# Designing a Small Binder for Blasticidin-S Deaminase

Our target was blasticidin-S deaminase from Actinomycetes, an enzyme that inactivates the antibiotic blasticidin S. The binder was a 63-residue miniprotein. Every structure and every ranking you will hear about was computed; nobody measured binding, so "better" and "worse" mean predicted to be so.

Target sequence: MTTLSFVAATELAATLGDDPNHTVAAAALGLNGNIYAGVNNHHFNGGPCAELVVLGVAARAHAGNLATMVAVGDGGRGVISPCGRCRQVMLDQHPDICVLVPLDD

Starting binder sequence: QNFPLPIPAGRMTPEFRARVRERARELRELWAENEGDVEARGRIIDRPAEITEEVVAEDEANQ

Computed backbone of the complex, before any changes:
């Protein structure tokens, strides 16, 4: 179900405020039915995107396969597409994962 | 409202996404037209995943 991860990421993004270090929230739904969420560490030297943080959180929890992933930007920006690094890592680690992307990009 | 599109990680090309987006473009209007109809809106919110699956099936049929 795509709605659960989207709702979780949206709720987490709403808590970020005006903090330039943490500007994106992400959430994944595991095939086990659990939600794993996290926020990015923004830095021009390549700090981890929110999706990568979520992958680490899920791995720590021994989540197994993930069904969906979504990232939501702060300030009402809505769903954002993953960057190339995050897309490749997600594909390699979760080959059947679906990524939620914006309708109007 | 924004309707997120589920895209398989292995199909994240601009071309595939554009095809799904074109098929999904009416959903925002349908959502607005069905305000107050919980069952109709429930079917609309499921459509992006169905559309993605339909586009995948079309590509596989053309191989």
């Amino acid at each position: 179900m795509t709605t659960l991860s989207f709702v979780a990421a949206t709720e987490l993004a709403a808590t970020l405020g005006d903090d330039p270090n943490h500007t994106v929230a992400a959430a994944a739904l595991g095939l086990n039915g659990n939600i794993y969420a996290g926020v990015n560490n923004h830095h021009f030297n390549g700090g981890p995107c929110a999706e990568l943080v979520v992958l680490g959180v899920a791995a720590r929890a021994h989540a197994g396969n993930l069904a969906t992933m979504v990232a939501v930007g702060d300030g009402g920006r809505g769903v954002i597409s993953p960057c190339g690094r995050c897309r490749q890592v997600m594909l390699d680690q979760h080959p059947d994962i679906c990524v939620l992307v914006p309708l109007d990009d | 409202q924004n309707f997120p599109l589920p895209i398989p990680a292995g199909r994240m090309t601009p071309e595939f996404r554009a095809r799904v987006r074109e098929r999904a473009r009416e959903l925002r209007e349908l959502w607005a037209e069905n305000e107050g109809d919980v069952e109709a809106r429930g079917r609309i919110i499921d459509r992006p995943a169905e559309i993605t699956e339909e586009v995948v099936a079309e590509d596989e049929a053309n191989q």

The site centred on an exposed target strand, V99, L100 and V101. Beside it lay helix residues R87 and L91, and beyond it a loop carrying L103 and two acids, D104 and D105. So the surface offered grease in the middle and negative charge at one end.

The starting binder laid its N-terminal stretch along that strand. Binder L5 and I7 paired backbone to backbone with the target's V101 and V99, and A9 did the same with I97. Binder P6 packed against T2 and L100. From the first binder helix, R17 and R21 formed salt bridges with D105, and R28 formed one with D104.

Each step edited the best design so far, and an edit was carried forward only if the new design ranked higher.

## Step 1: F3V, P8I, G10F

This step combined three edits in the binder's N-terminal stretch: F3V, P8I and G10F. The entry for the trio was a predicted regression, and a large one, so the starting design stayed in place. Before the edits, F3 packed on the target's L103, while P8 and G10 made only light contact with the strand and helix. Afterwards the model found no dependable placement for the binder, so there were no new contacts to interpret. The three edits came together, and none can be singled out.

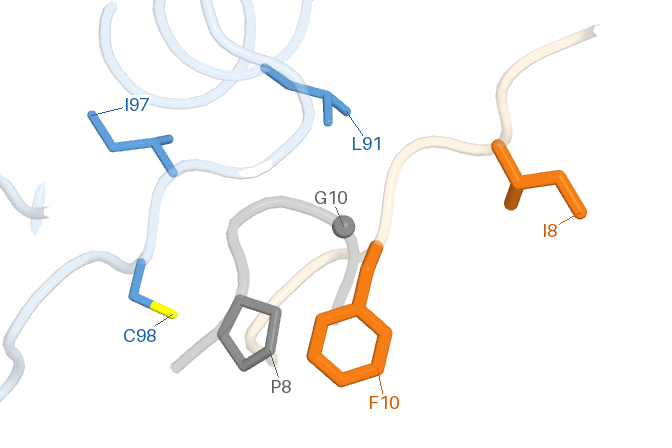
P8I and G10F, old side chains gray and new ones orange, near the target's L91, I97 and C98 in blue, with the variant laid onto the earlier design's pose. The close-ups each come from a single predicted structure, whose polar contacts are dashed; a bond that most other predictions lack is treated as absent in the text.

## Step 2: A24E

A24E changed a residue on the binder's first helix, facing the target's loop. The model suggested that it left affinity for the target far lower than before, and the edit was dropped. The original alanine only grazed the target's L103. With glutamate there, the predicted pose was no longer reliable. A likely reason is that a negative charge suits neither greasy L103 nor the acids beside it.

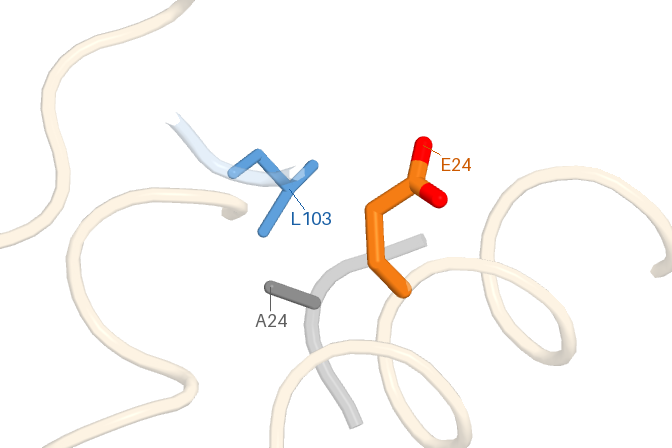
A24E beside the target's L103.

## Step 3: P6I

P6I changed the middle of the binder's edge strand. In silico, the variant's affinity improved greatly over the best design so far, and I6 was carried forward. The proline had packed on the target's T2 and L100. The isoleucine kept both contacts and added C98. Plausibly, the larger greasy side chain simply covered more of this nonpolar patch.

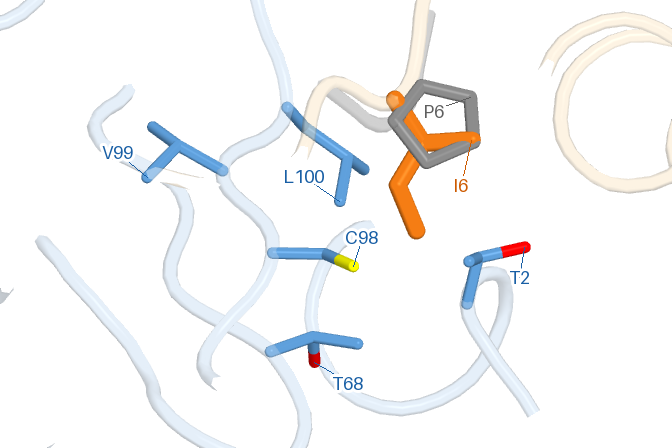
P6I among the target's T2, T68, C98, V99 and L100.

## Step 4: F3Y, P4I, A24W

Here F3Y and P4I altered the start of the binder, and A24W altered the first helix. Our model suggested that the combination hindered recognition of the target, a plain loss, and none of it was kept. Locally, contacts grew: Y3 kept its backbone pairing with the target's L103 and now packed on it, I4 reached F6 and V79 as well as L100, and W24 packed on L103. Elsewhere, binder R28 lost its salt bridge with D104. That lost charge pairing may have outweighed the added grease, though the contacts cannot say which edit was responsible.

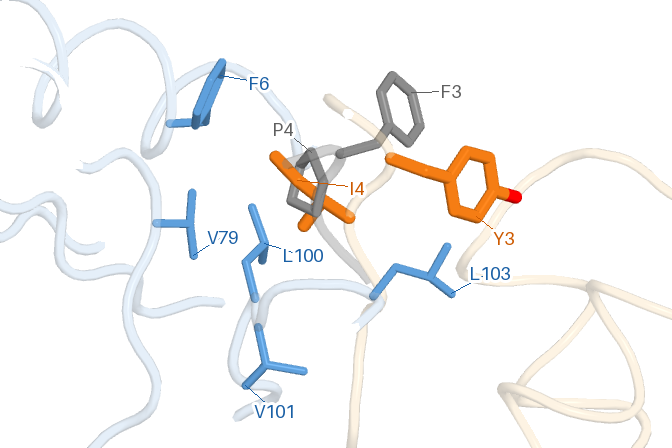
P4I and F3Y near the target's F6, V79, L100, V101 and L103.

## Step 5: G10S

G10S changed a loop residue just after the binder's strand. Our calculations indicated that it was about neutral toward complex formation, so the best design so far stayed as it was. Glycine had brushed the target's L91; serine brushed L91 and P95. Nearby, binder M12 moved its packing from P82 to V101. Serine is small, which may be why so little changed.

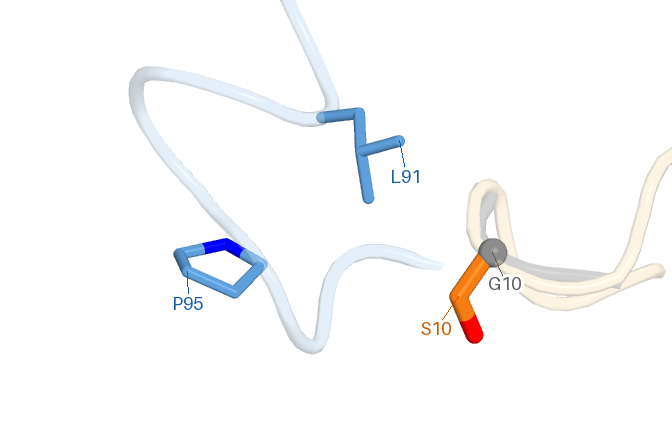
G10S near the target's L91 and P95.

## Step 6: R28N

R28N changed a residue on the first helix, near the acidic loop. The predicted-affinity flag read down, a plain drop, and the arginine stayed. R28 had made a salt bridge with the target's D104; N28 packed on L103 instead. Asparagine carries no charge, so the likeliest cost was that ionic pairing.

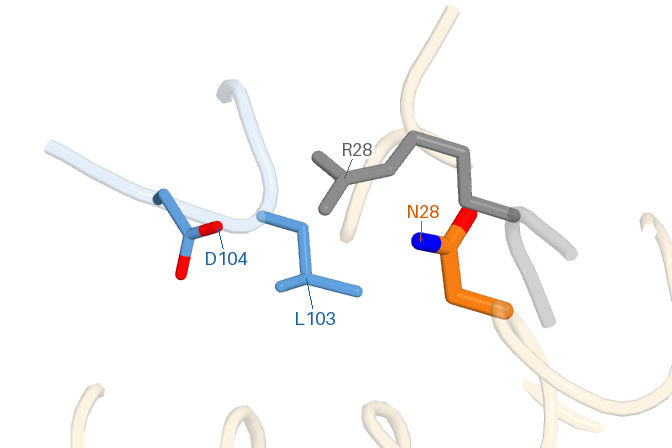
R28N near the target's L103 and D104.

## Step 7: E39L

E39L changed a residue on the binder's second helix, away from the interface. Its entry was a large predicted regression from the best design so far, and the edit was not kept. E39 had no steady contact with the target, and the leucine variant gave no trustworthy pose. The contacts therefore offer no explanation. An effect on the binder itself is possible, but nothing here shows it.

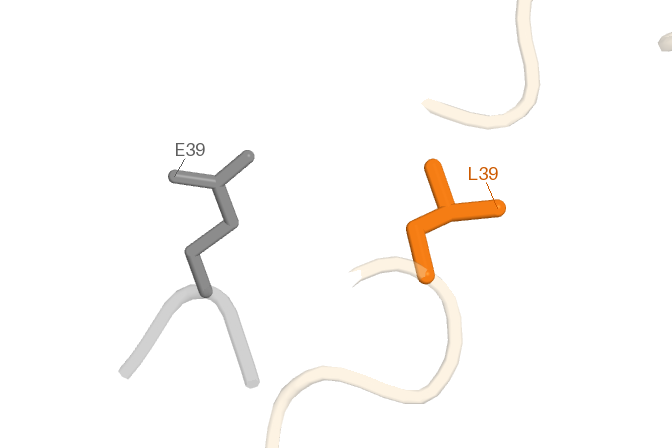
E39L, laid onto the earlier design's pose, with no target residue close enough to be drawn.

## Step 8: A24V

A24V returned to the helix position facing the target's loop. The model suggested that it left affinity higher than before, a plain gain, and V24 was carried forward. Where alanine had only grazed the target's L103, valine packed on it. Binder R25 also came to pack on L103, and binder L5 on V101. A modest greasy side chain is a natural partner for a leucine.

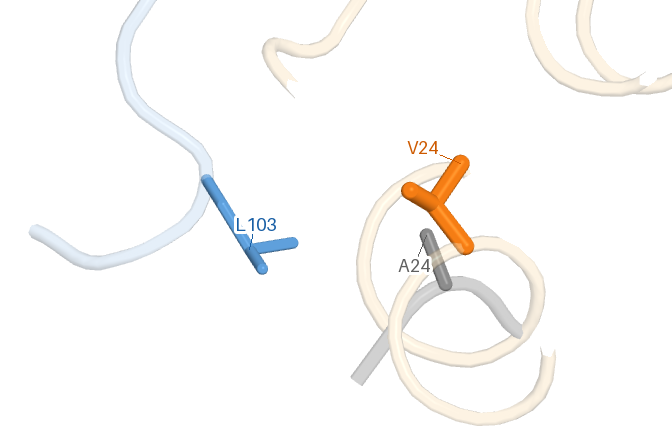
A24V beside the target's L103.

## Step 9: A9L, M12D, E22A

This step combined A9L and M12D, in the loop after the binder's strand, with E22A on the first helix. In silico, the variant's affinity improved plainly over the best design so far, and all three edits were carried forward. A9 had packed on the target's L91 alone; L9 packed on R87, M90, L91, I97 and V99, keeping its backbone bond with I97. M12 had packed on P82 and R87, whereas D12 formed a salt bridge with R87. Residue 22 had no steady contact before or after.

There were costs too. Binder R17 lost its salt bridge with D105 and sat near R87, a like charge, and R21 no longer packed on L103. Greater greasy coverage and a new charge pair probably made up for this, but the edits were not separated.

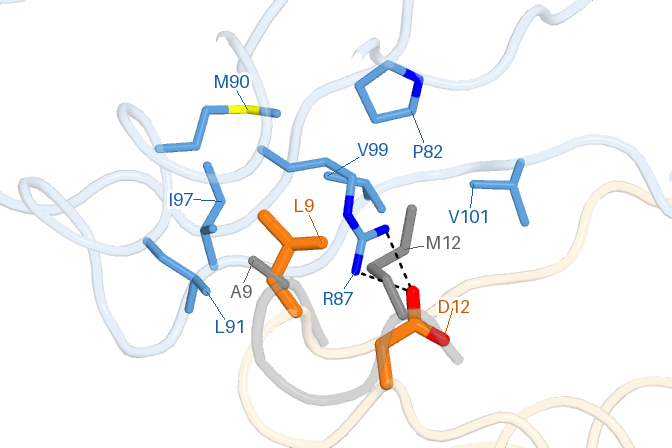
A9L and M12D among the target's P82, R87, M90, L91, I97, V99 and V101.

## Step 10: E39L

E39L was tried again on the second helix, now in the updated background. Our model suggested that it strongly hindered recognition of the target, and E39 stayed. As before, the glutamate had no steady target contact and the leucine version had no dependable pose. The contacts still do not tell us why.

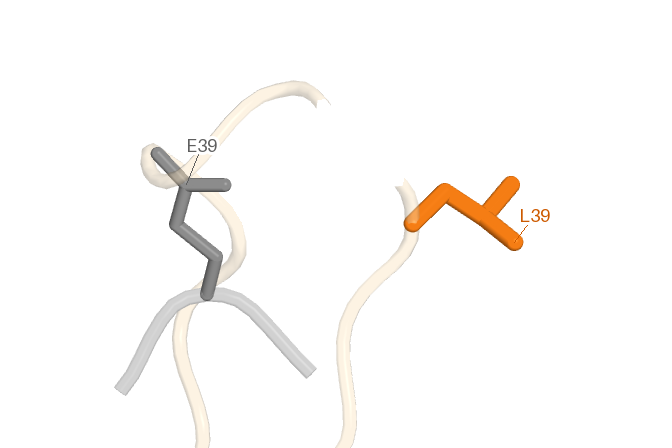
E39L in the updated design, laid onto the earlier pose, with no target residue close enough to be drawn.

## Step 11: G10S

G10S also came back, now next to L9 and D12. Our calculations indicated that it strongly disfavored complex formation, and glycine was retained. Both residues merely brushed the target's L91 and P95. Binder R17 regained its salt bridge with D105, while I6 stopped packing on C98. Those shifts do not account for so large a drop; what we can say is that the same edit fared differently in a different background.

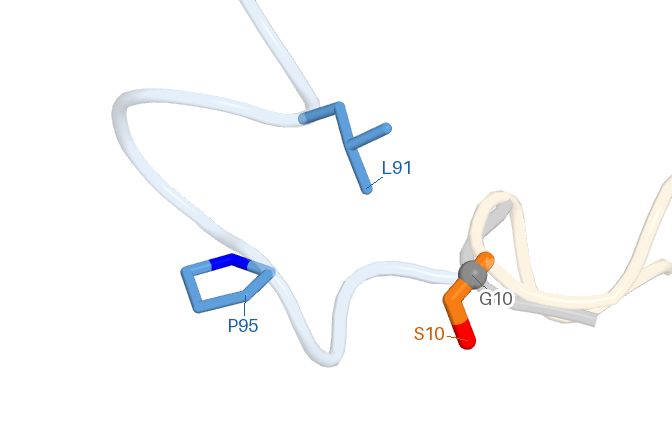
G10S in the updated design, near the target's L91 and P95.

## Step 12: R21V

R21V changed a first-helix residue facing the target's loop. The predicted-affinity flag read down, and steeply, so the arginine stayed. The side chain of R21 had hydrogen-bonded to the backbone of the target's L103. V21 packed on L103 instead, and binder I6 lost its packing on C98. Valine cannot make a side-chain hydrogen bond, which is probably part of the cost.

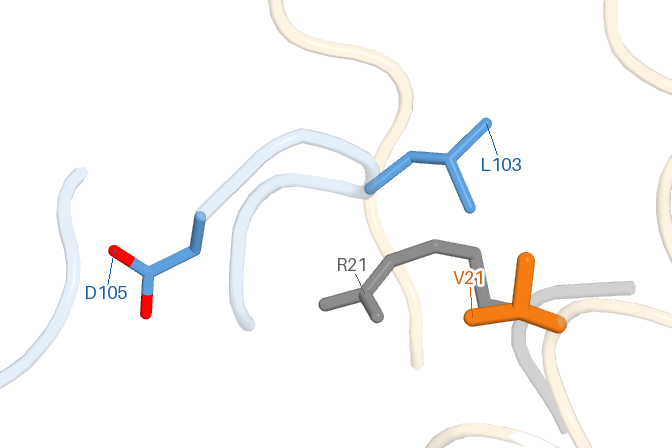
R21V near the target's L103 and D105.

## Step 13: L5V, R17Y, R28E

Three edits came together: L5V on the binder's strand, with R17Y and R28E on its first helix. The entry was a predicted regression from the best design so far, a plain one, and all three were dropped. V5 kept the backbone bond with the target's V101 and the packing on V101 and L103. Y17 left the like-charge contact with R87, still packed on V101, and its side chain hydrogen-bonded to the backbones of P102 and L103. E28 still packed on L103 but lost the salt bridge with D104. Putting an acid near an acid is the most obvious liability, though the step does not isolate it.

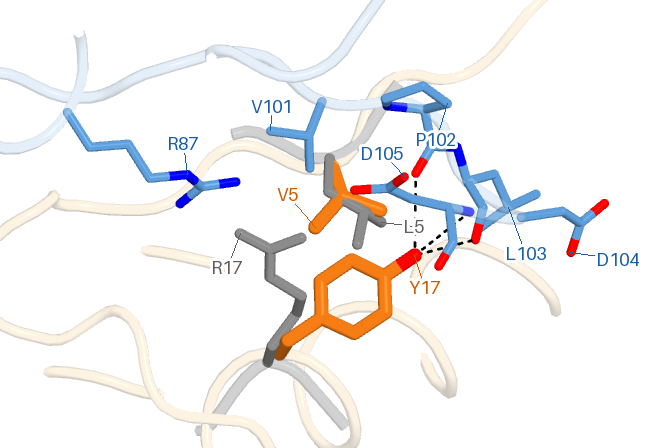
L5V and R17Y near the target's R87, V101, P102, L103, D104 and D105.

## Step 14: L9I

L9I changed the loop residue that reached into the target's helix and strand. The model suggested that it left affinity about where it was, so L9 stayed. I9 kept the backbone bond with the target's I97 and packed on R87, M90, L91 and I97, exchanging V99 for P95. Leucine and isoleucine are equally greasy and the same size, which fits the near tie.

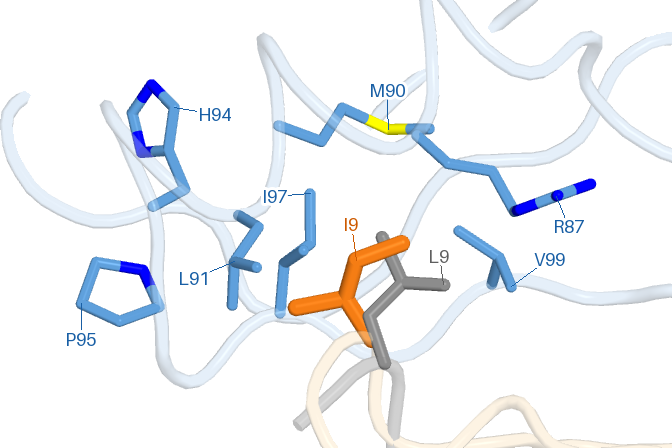
L9I among the target's R87, M90, L91, H94, P95, I97 and V99.

## Step 15: I6P

I6P put proline back in the middle of the binder's strand. In silico, affinity declined sharply relative to the best design so far, and I6 stayed. Isoleucine had packed on the target's T2, C98 and L100; proline only skimmed T2, V99 and L100. Binder R25 also lost its packing on L103 and its salt bridge with D104. Small gains by F3, P4 and D12 did not compensate. Less greasy coverage is the likely reason, matching the exchange in step 3.

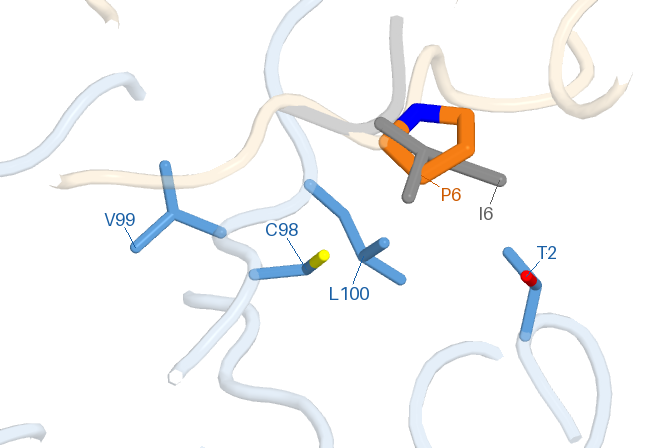
I6P near the target's T2, C98, V99 and L100.

## Step 16: I7A

I7A trimmed the next residue along the binder's strand. Our model suggested that it strongly hindered recognition of the target, and I7 was kept. The known contact was a backbone bond with the target's V99, and the alanine variant had no reliable pose. Alanine still has a backbone to pair with, so that contact alone does not explain the loss.

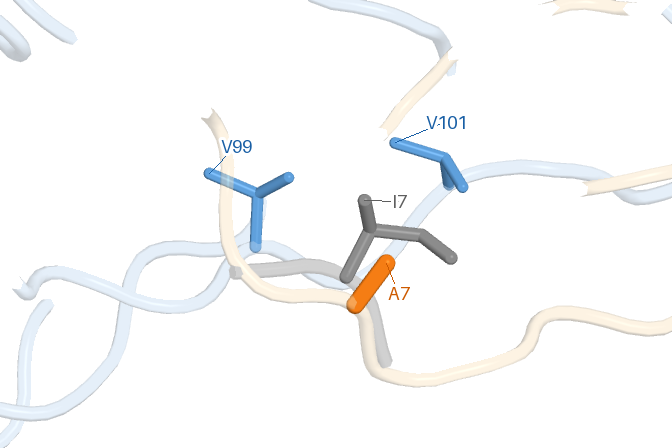
I7A near the target's V99 and V101.

## Step 17: F3V, I6R, R28L

This step joined F3V and I6R in the N-terminal stretch with R28L on the first helix. Our calculations indicated that the trio strongly disfavored complex formation, and nothing was carried forward. V3 touched the target's L103 as lightly as F3 had. R6 still packed on T2, C98 and L100, and its side chain added hydrogen bonds to T68 and the backbone of A67. L28, however, lost the salt bridge with D104 and merely grazed L103. An uncharged residue there gives up ionic pairing, but the blame cannot be divided among the three.

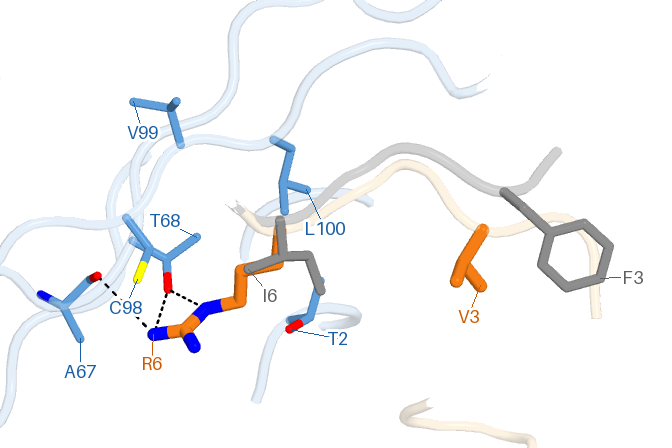
I6R and F3V near the target's T2, A67, T68, C98, V99 and L100.

## Step 18: L5D

L5D placed an acid on the binder's strand. The predicted-affinity flag read down, by a large margin, and L5 stayed. D5 kept the backbone bond with the target's V101 but lost the packing on V101 and L103. Binder V24 and R25 also let go of L103, and R25 lost its salt bridge with D104. A charged side chain is a poor match for this greasy patch, which probably explains much of the loss.

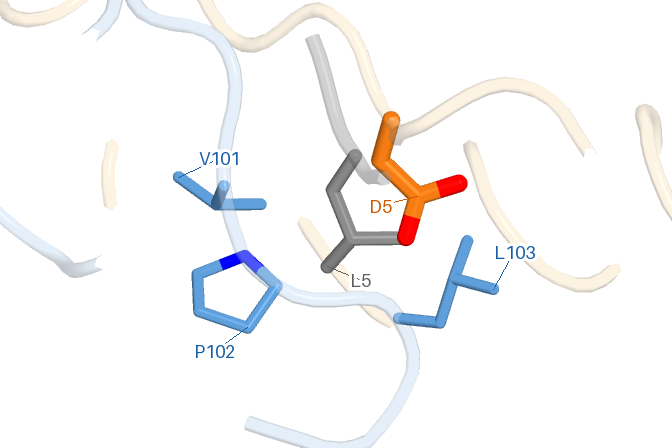
L5D near the target's V101, P102 and L103.

## The best design overall

The best design overall was the one reached in step 9, carrying P6I, A9L, M12D, E22A and A24V. It was predicted to be far better than the start, with a confident modelled interface.

Best binder sequence: QNFPLIIPLGRDTPEFRARVRARVRELRELWAENEGDVEARGRIIDRPAEITEEVVAEDEANQ

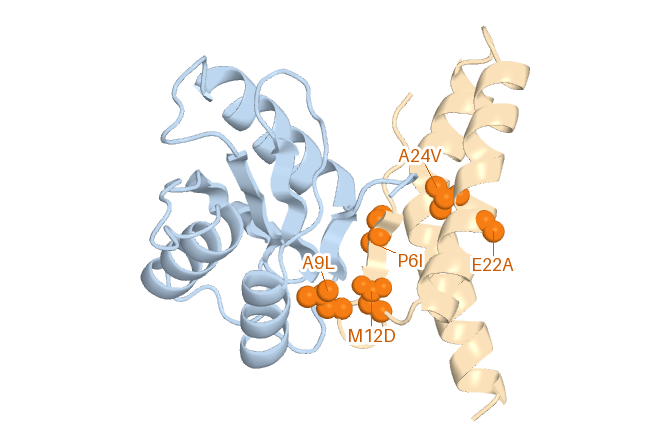
The whole complex, target pale blue and binder pale orange, with the side chains that differ from the start as orange spheres.

## What this target wants from a binder

The predictions favor a greasy binder strand along the target's C98 to V101. Position 6 gave the clearest lesson: isoleucine beat proline in both directions. Position 5 favored leucine over aspartate, even with the backbone bond intact; valine there was tested only in company. Position 7 favored isoleucine over alanine, for reasons the contacts leave open.

At position 9, leucine and isoleucine were nearly equivalent, and a large greasy residue suits the pocket formed by R87, M90, L91 and I97. Aspartate at 12 pairs sensibly with R87, but its benefit was never separated from that of L9.

On the helix, position 24 favored valine against L103. Glutamate was much worse, and tryptophan lost only as part of a group. Arginine at 28 suits D104: asparagine alone was worse, and the sets containing glutamate or leucine also lost. Arginine at 21 was strongly preferred to valine.

What to avoid, then, is acid facing L103 or the D104 and D105 loop, and proline at position 6. Glycine at 10 is the safer choice, since serine was harmless in one background and costly in another. E39 is best left alone, even though it touches nothing on the target.